Stepwise edits to a nanobody designed against the toxin RelE

The target was the addiction module toxin RelE from the Bacteroidota/Chlorobiota group.

Target sequence: MDRKAIVITRSEDGKRCIAVDQSNYEVILAFLGADKRHKSKFRDIANVILNGLRNTELYDKEEPDAKSKGVRAMKFFKGQENARIYCREVTREDKTFVIIASELLESKKTQKINQKILNIIHRVASYDYKEIIDPS

Starting nanobody, numbered sequentially along the chain: EVQLVESGGGLVQPGGSLRLSCAASGFTFSLYFMSWVRQAPGKGLEWIGRIDPLGFTKYNPSLKSLVTISRDNSKNTLYLQMNSLRAEDTATYYCARADLNVSGGFDIWGQGTTVTVSS

Predicted starting complex, target first:
Amino acid sequence: MDRKAIVITRSEDGKRCIAVDQSNYEVILAFLGADKRHKSKFRDIANVILNGLRNTELYDKEEPDAKSKGVRAMKFFKGQENARIYCREVTREDKTFVIIASELLESKKTQKINQKILNIIHRVASYDYKEIIDPS
Amino acid sequence: EVQLVESGGGLVQPGGSLRLSCAASGFTFSLYFMSWVRQAPGKGLEWIGRIDPLGFTKYNPSLKSLVTISRDNSKNTLYLQMNSLRAEDTATYYCARADLNVSGGFDIWGQGTTVTVSS
């Protein structure tokens, strides 16, 4: 399924960036900017992603089955609403590495993956980001 | 109906400070990257910096220590704080909305506010 993404931030050297799915842009931006707690948590996650760091408490693989290949998740508020943003990763022709926030799950009430969550992950796995728009 | 209106320009002495405002209307301000751009008399456009929807900023390296961009999404307003102003900062200052459908473009511009730095 062909989709577009919009870059929202870049690493200092420009080699890594975070983008948001264009169709889900408003919903995801509303979540990330909802209050100081959300903004602060996204800043922590963005730091891990943009500096190529490893922190599975903040950003990790999310592949419960074979149809989930290539999906990762940003993890928000563990022990509370446990929200997730399911992501894809692409490397552009100029070698820029792009992490795309594709779909939001505002609350994950259980640790197990139910059919609703699995459907979201499978949709995100099916996305093909043909165009990445950088408004900066 | 979509509008950007700058204000706060005027005459200021060297070494002074000034805060410019950009009032947005007719669109969902909170979703957009916003930029400040200036044009000194007889010169081309100079990008000052931008602020993303979440409040993260990036600046022209030559101006980074002199300017601060902020936004208040509840007031649909973009701000530019300028400090330690010099004669070379005399320019018309514009706010601009980034086009979310193309890379590197601005689709809406304000009409500008003029800052004059003079003794």

All structures and effects described here were predicted computationally, and none was confirmed by experiment.

The first step changed leucine 100 to aspartate and serine 103 to glycine, both in CDR3, and the predicted effect was strongly negative. Leu100 had rested against the target's Ile6, Tyr25 and Pro135, while Ser103 had hydrogen-bonded to the backbone of target Asp134. The edited nanobody could not be placed reliably on the target. A carboxylate probably suited that nonpolar patch poorly, although the glycine may also have loosened the loop. The starting design remained the running best.

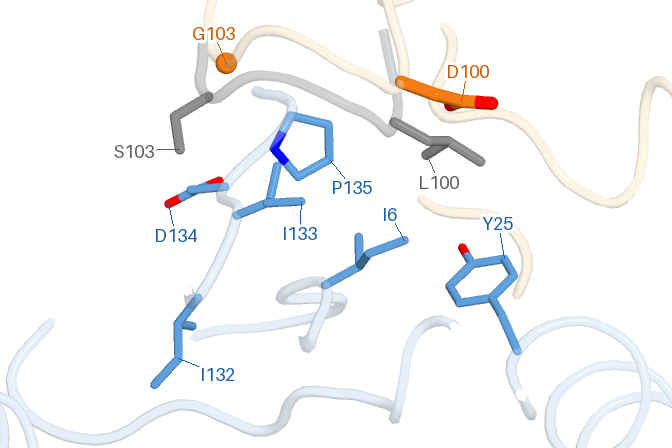
Leucine 100 to aspartate and serine 103 to glycine near target Ile6, Tyr25, Asp134 and Pro135, with old side chains in gray, new ones in orange and target residues in blue. Dashes in these pictures mark polar contacts in a single prediction; some don't hold up in repeat predictions, and the text doesn't count them.

Changing aspartate 99 to serine in CDR3 was computed to be favorable. Both side chains only grazed target Pro135, so direct contacts did not explain the gain. One possibility was that it helped to remove a negative charge near the target's acidic C-terminal stretch. Ser99 was carried forward.

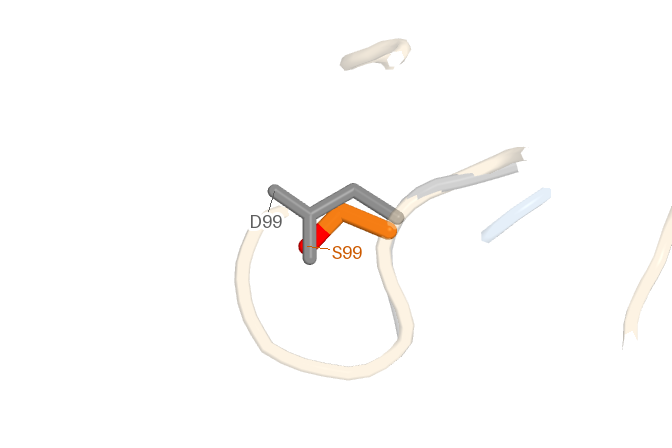
Aspartate 99 to serine, with no target residue near enough to be drawn.

The next step, valine 102 to lysine in CDR3, left the prediction essentially unchanged. Either residue made only marginal contact with target Ile133, suggesting a position exposed enough to accept a long, charged side chain. The edit was not kept.

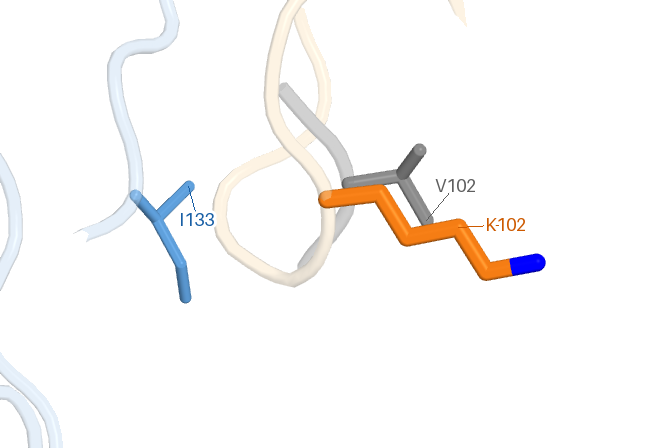
Valine 102 to lysine beside target Ile133.

Leucine 31 to tyrosine in CDR1, together with serine 99 to methionine, was predicted to impair binding. Tyr31 kept the backbone hydrogen bond to target Tyr25 and the contact with target Glu26, but lost leucine's packing against Tyr25. Met99 stayed at the fringe of target Pro135. Elsewhere, the nanobody's Arg50 gained a salt bridge to target Asp134, and its Ser35 and Arg50 formed hydrogen bonds to the target's C-terminal backbone, while its Ser103 stopped packing against Asp134. The new polar contacts apparently did not offset the poorer fit, and both edits were dropped.

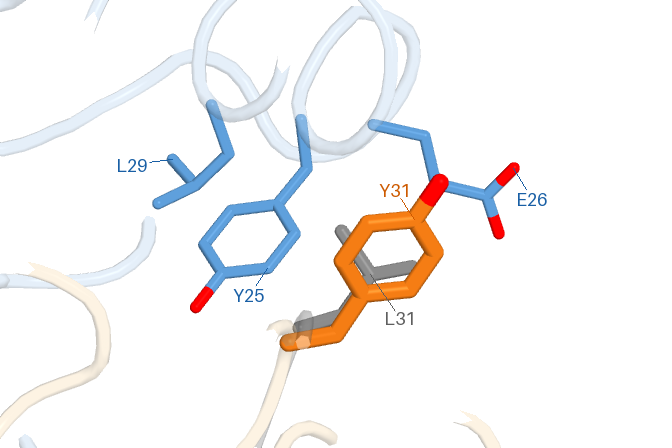
Leucine 31 to tyrosine beside target Tyr25, Glu26 and Leu29.

Pairing threonine 28 to histidine in CDR1 with asparagine 101 to arginine in CDR3 was computed to be neutral. Residue 28 only brushed target Glu26 in either form. Arg101 lost a faint contact with target Gln22 and stayed loosely associated with target Glu131 and Ile133, without forming a salt bridge. Both positions appeared peripheral, and the running best was unchanged.

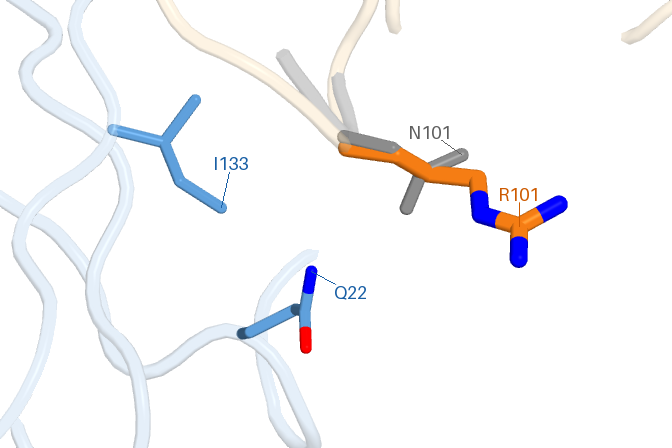
Asparagine 101 to arginine near target Gln22 and Ile133.

A design with leucine 54 to methionine in CDR2 and asparagine 101 to isoleucine came out behind in the prediction. Leu54 had nestled among Leu29, Leu32 and Phe42 on the target's helices, whereas Met54 retained only Phe42. Ile101 remained at the edge of the interface. The lost hydrophobic packing was the likelier cause, with branched leucine filling the site better than flexible methionine, but the edits were not tested separately. Neither was retained.

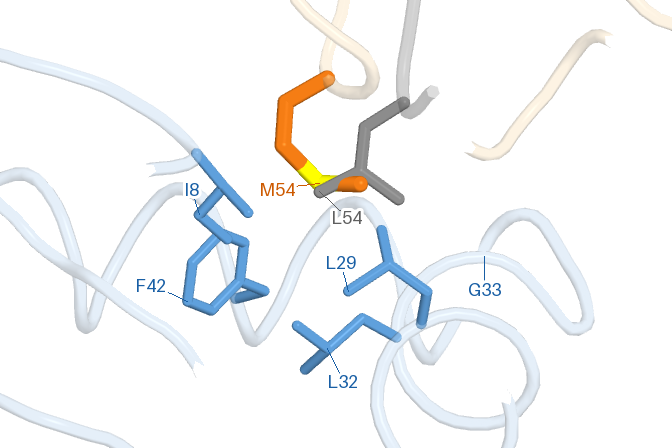
Leucine 54 to methionine among target Ile8, Leu29, Leu32 and Phe42.

The single edit of alanine 98 to glycine in CDR3 was expected to hurt. The alanine methyl group had sat against target Pro135; glycine hardly reached it, and the nanobody's Leu100 lost its contact with the proline as well. This suggested that the methyl both filled a small space and helped to hold the loop in shape. Ala98 stayed.

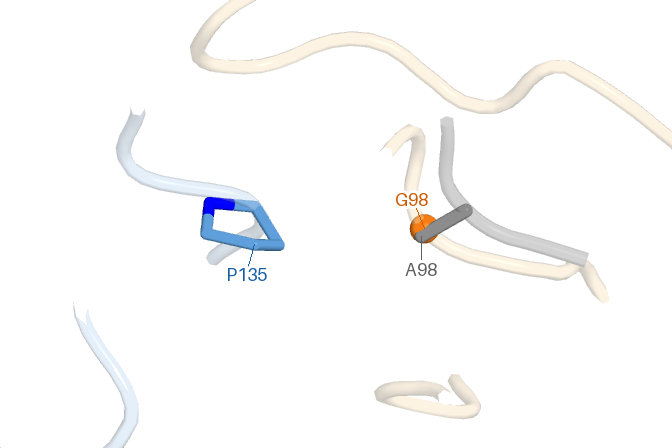
Alanine 98 to glycine beside target Pro135.

Phenylalanine 33 to histidine in CDR1, combined with glycine 105 to alanine in CDR3, was predicted to improve binding. His33 preserved the ring's packing against target Ile8 and Pro135 and added hydrogen bonding to the backbone of target Val7 and Ile8, which a phenyl ring cannot provide. Residue 105, previously without a stable contact, formed a backbone hydrogen bond to target Ser136. The nanobody's Leu31 and Asp52 also gained contact with target Leu29 and Ile8, respectively, although its Leu100 lost contact with target Pro135. Either edit could have produced the gain, and both entered the running best.

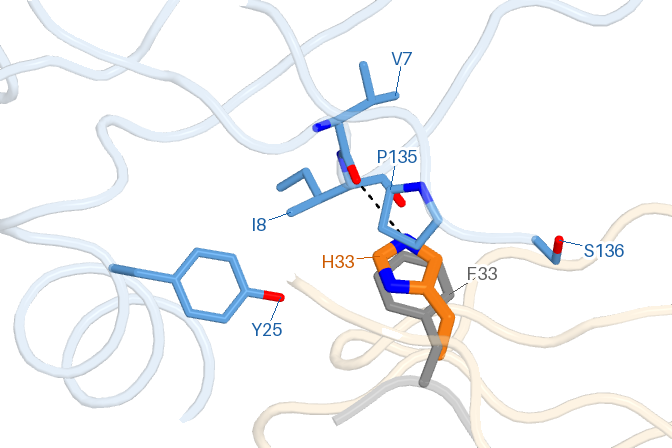
Phenylalanine 33 to histidine near target Val7, Ile8, Tyr25 and Pro135.

Changing proline 53 to tyrosine in CDR2 and glycine 104 to leucine in CDR3 was computed to be highly unfavorable. Tyr53 reached target Ile8 in addition to Leu29, and Leu104 kept its backbone hydrogen bonds to target Asp134 and Ser136 while adding packing against Asp134. CDR3 also gained hydrogen bonds to target Gln22. However, the nanobody's His33 lost its bond to target Val7 and its packing against Ile8, and its Leu31 no longer lay against target Tyr25. The added bulk seemed to have displaced well-seated neighbors, and the pair was discarded.

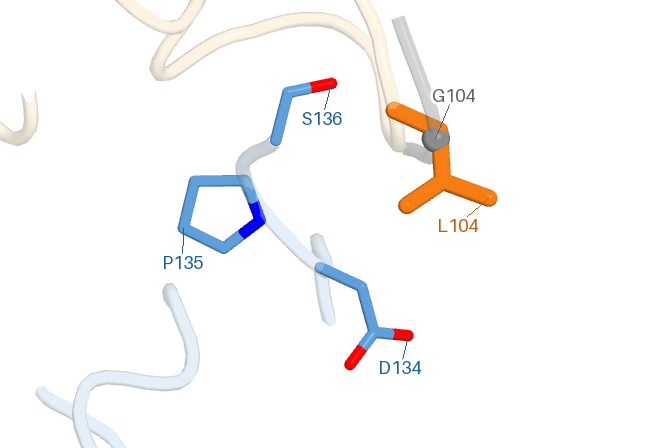
Glycine 104 to leucine beside target Asp134, Pro135 and Ser136.

For leucine 31 to isoleucine with leucine 54 to phenylalanine, the predicted effect was negative. Ile31 reproduced the contacts of leucine. Phe54 kept target Leu29, Leu32 and Phe42 and extended to Ile8, but its backbone lost the hydrogen bond to target Arg43, while CDR3 again picked up bonds to target Gln22. The larger ring may have shifted CDR2, though a cost from the branching of isoleucine could not be excluded. Both leucines were kept.

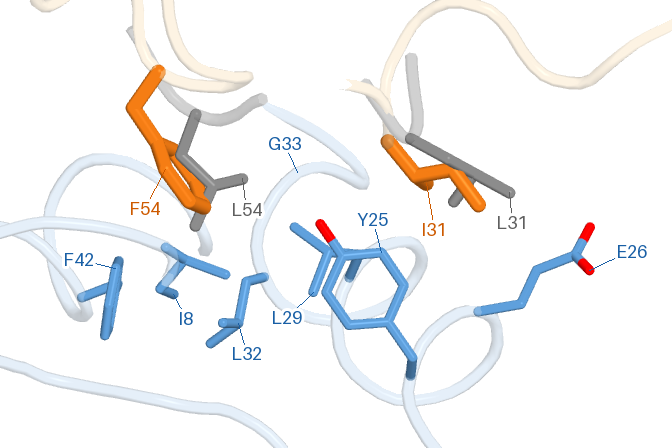
Leucine 54 to phenylalanine and leucine 31 to isoleucine near target Ile8, Tyr25, Leu29, Leu32 and Phe42.

The step combining aspartate 52 to serine in CDR2 with asparagine 101 to arginine came out ahead in the prediction. Asp52 had pressed against target Ile8, which the smaller serine only skimmed, and Arg101 again lay loosely by target Glu131 and Ile133. No new bond accounted for the gain. Because Arg101 had earlier been part of a neutral pair, removal of a charge from beside a hydrophobic side chain was the more plausible explanation, although the serine was never tested alone. Both edits were carried forward.

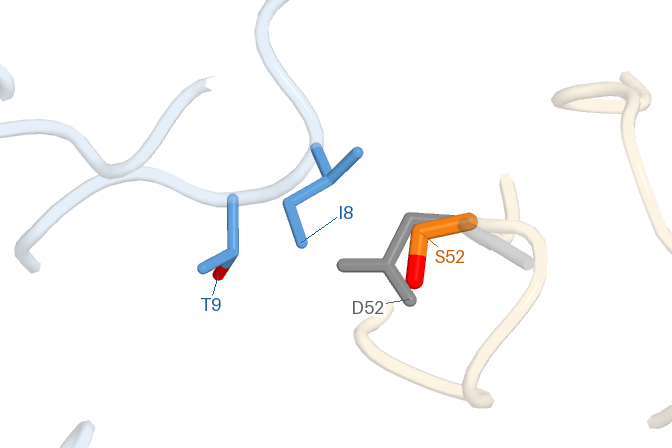
Aspartate 52 to serine beside target Ile8 and Thr9.

Serine 99 to arginine with serine 103 to lysine was predicted to impair binding severely. Arg99 had no more than serine's slight contact with target Pro135. Lys103 gave up both the packing against target Asp134 and the hydrogen bond to its backbone, and the nanobody's Gly104 lost its bond to target Ser136. Neither positive charge found a salt bridge, so this segment appeared to favor a short, well-placed hydroxyl over a long basic side chain. The serines remained.

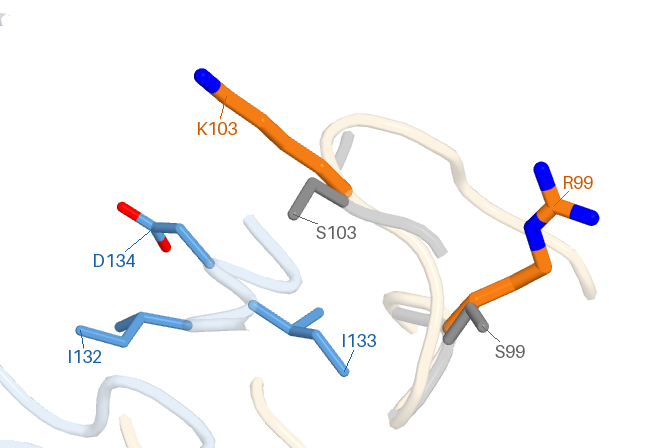
Serine 103 to lysine and serine 99 to arginine near target Ile132, Ile133 and Asp134.

Changing arginine 50 to leucine in CDR2 and leucine 100 to phenylalanine was expected to hurt substantially. Leu50 still met target Ser136 and removed a positive charge from the vicinity of target Arg10, and Phe100 still lay against target Ile6 and Tyr25. Yet the nanobody's Ala98, Gly104 and Phe106 all lost their hold on Ser136. Either edit might have unseated the target's C-terminus, outweighing any relief of charge repulsion. The running best stood.

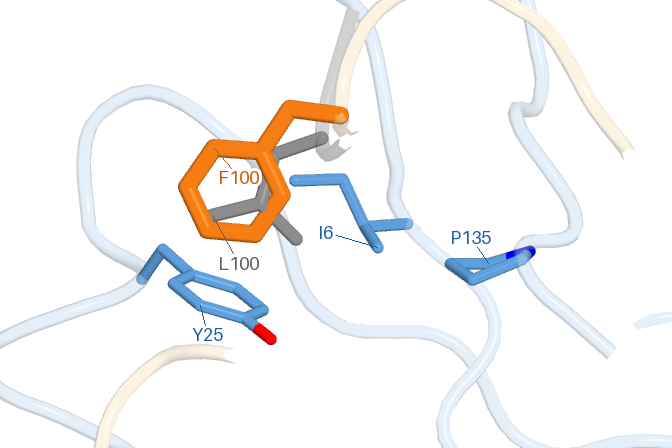
Leucine 100 to phenylalanine beside target Ile6, Tyr25 and Pro135.

Reverting histidine 33 to phenylalanine made no appreciable difference to the prediction. The hydrogen bond to target Val7 gave way to broader packing across target Val7, Ile8, Pro135 and Ser136. The nanobody's Leu100 regained target Pro135, while its Leu54 lost the bond to target Arg43 and its Ala98 and Gly104 lost contacts with Ser136. These changes seemed to cancel, which cautioned against crediting the earlier gain to histidine alone. His33 was retained.

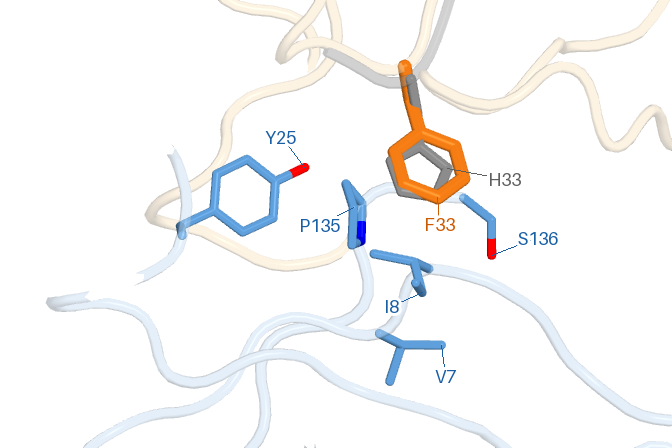
Histidine 33 to phenylalanine near target Val7, Ile8, Pro135 and Ser136.

A design with serine 99 to isoleucine and leucine 100 to tryptophan came out far behind in the prediction. Ile99 scarcely engaged target Pro135, and Trp100 added target Gln22 to the contacts with Ile6 and Tyr25. Although the nanobody's Arg50 gained a salt bridge to target Asp134, its Gly104 lost the main-chain hydrogen bond to that residue. Its Ala98 and Phe56 also lost their packing against target Pro135 and Arg43, respectively. The larger side chains probably pushed CDR3 out of position, and neither was kept.

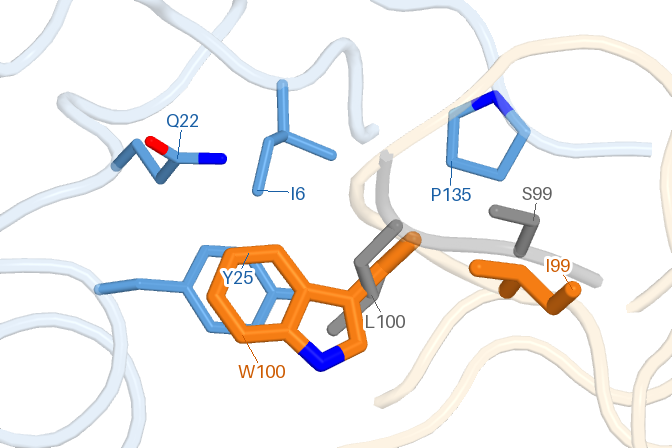
Leucine 100 to tryptophan and serine 99 to isoleucine near target Ile6, Gln22, Tyr25 and Pro135.

For glycine 104 to asparagine, the predicted effect was negligible. The main-chain hydrogen bond with target Asp134 survived, while the bond to target Ser136 disappeared. The position could therefore accept a side chain, and the Ser136 bond alone appeared dispensable. The edit was not adopted.

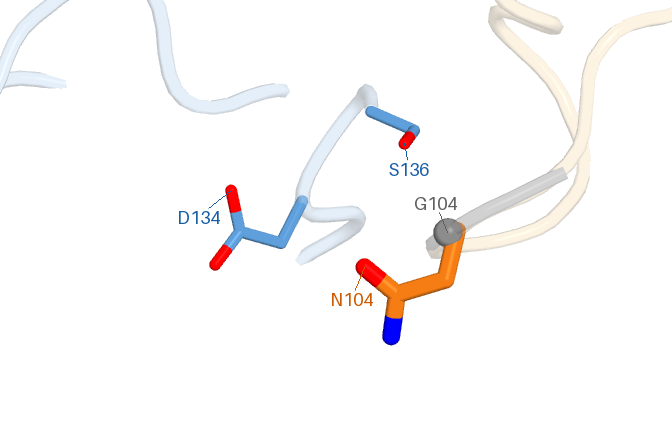
Glycine 104 to asparagine beside target Asp134 and Ser136.

The best design overall carried phenylalanine 33 to histidine, aspartate 52 to serine, aspartate 99 to serine, asparagine 101 to arginine and glycine 105 to alanine. It came out far ahead of the starting nanobody in the prediction, and its interface was modelled with confidence.

Final sequence: EVQLVESGGGLVQPGGSLRLSCAASGFTFSLYHMSWVRQAPGKGLEWIGRISPLGFTKYNPSLKSLVTISRDNSKNTLYLQMNSLRAEDTATYYCARASLRVSGAFDIWGQGTTVTVSS

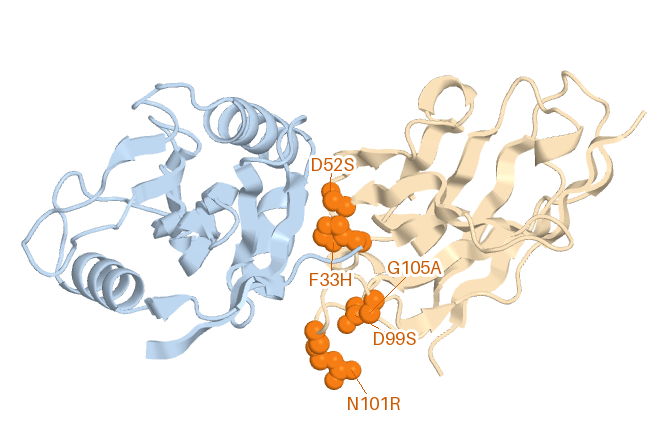
The final complex, with the target in pale blue, the nanobody in pale orange and the side chains that differ from the start as orange spheres.

Taken together, the predictions favored a binder that covered the target's hydrophobic surface with moderately sized side chains. Leucine was preferred at position 31 against target Tyr25 and Leu29, at 54 against target Leu29, Leu32 and Phe42, and at 100 against target Ile6 and Tyr25, although every replacement there came with a second edit. Either histidine or phenylalanine served at position 33, between target Ile8 and Pro135. Along the target's C-terminus, the favored designs placed Ala98 against Pro135 and used Ser103 and the main chain of residue 104 to hydrogen-bond with the Asp134 backbone. The final model also included contacts from positions never edited: the nanobody's Phe56 with target Thr9, Phe42 and Arg43, its Phe106 with target Ser136, and its Lys64 in a salt bridge with target Glu12.

The predictions further favored small, neutral serine over aspartate at binder position 99 and probably at 52, while positions 28, 101 and 102 appeared tolerant. They argued against removing the methyl at 98 and, on the evidence of paired edits, against a negative charge at 100, a glycine or lysine at 103, and added bulk at 53, 54, 99 or 100. Larger side chains often gained local contacts in designs that lost established ones elsewhere, and the predictions favored preserving the existing fit.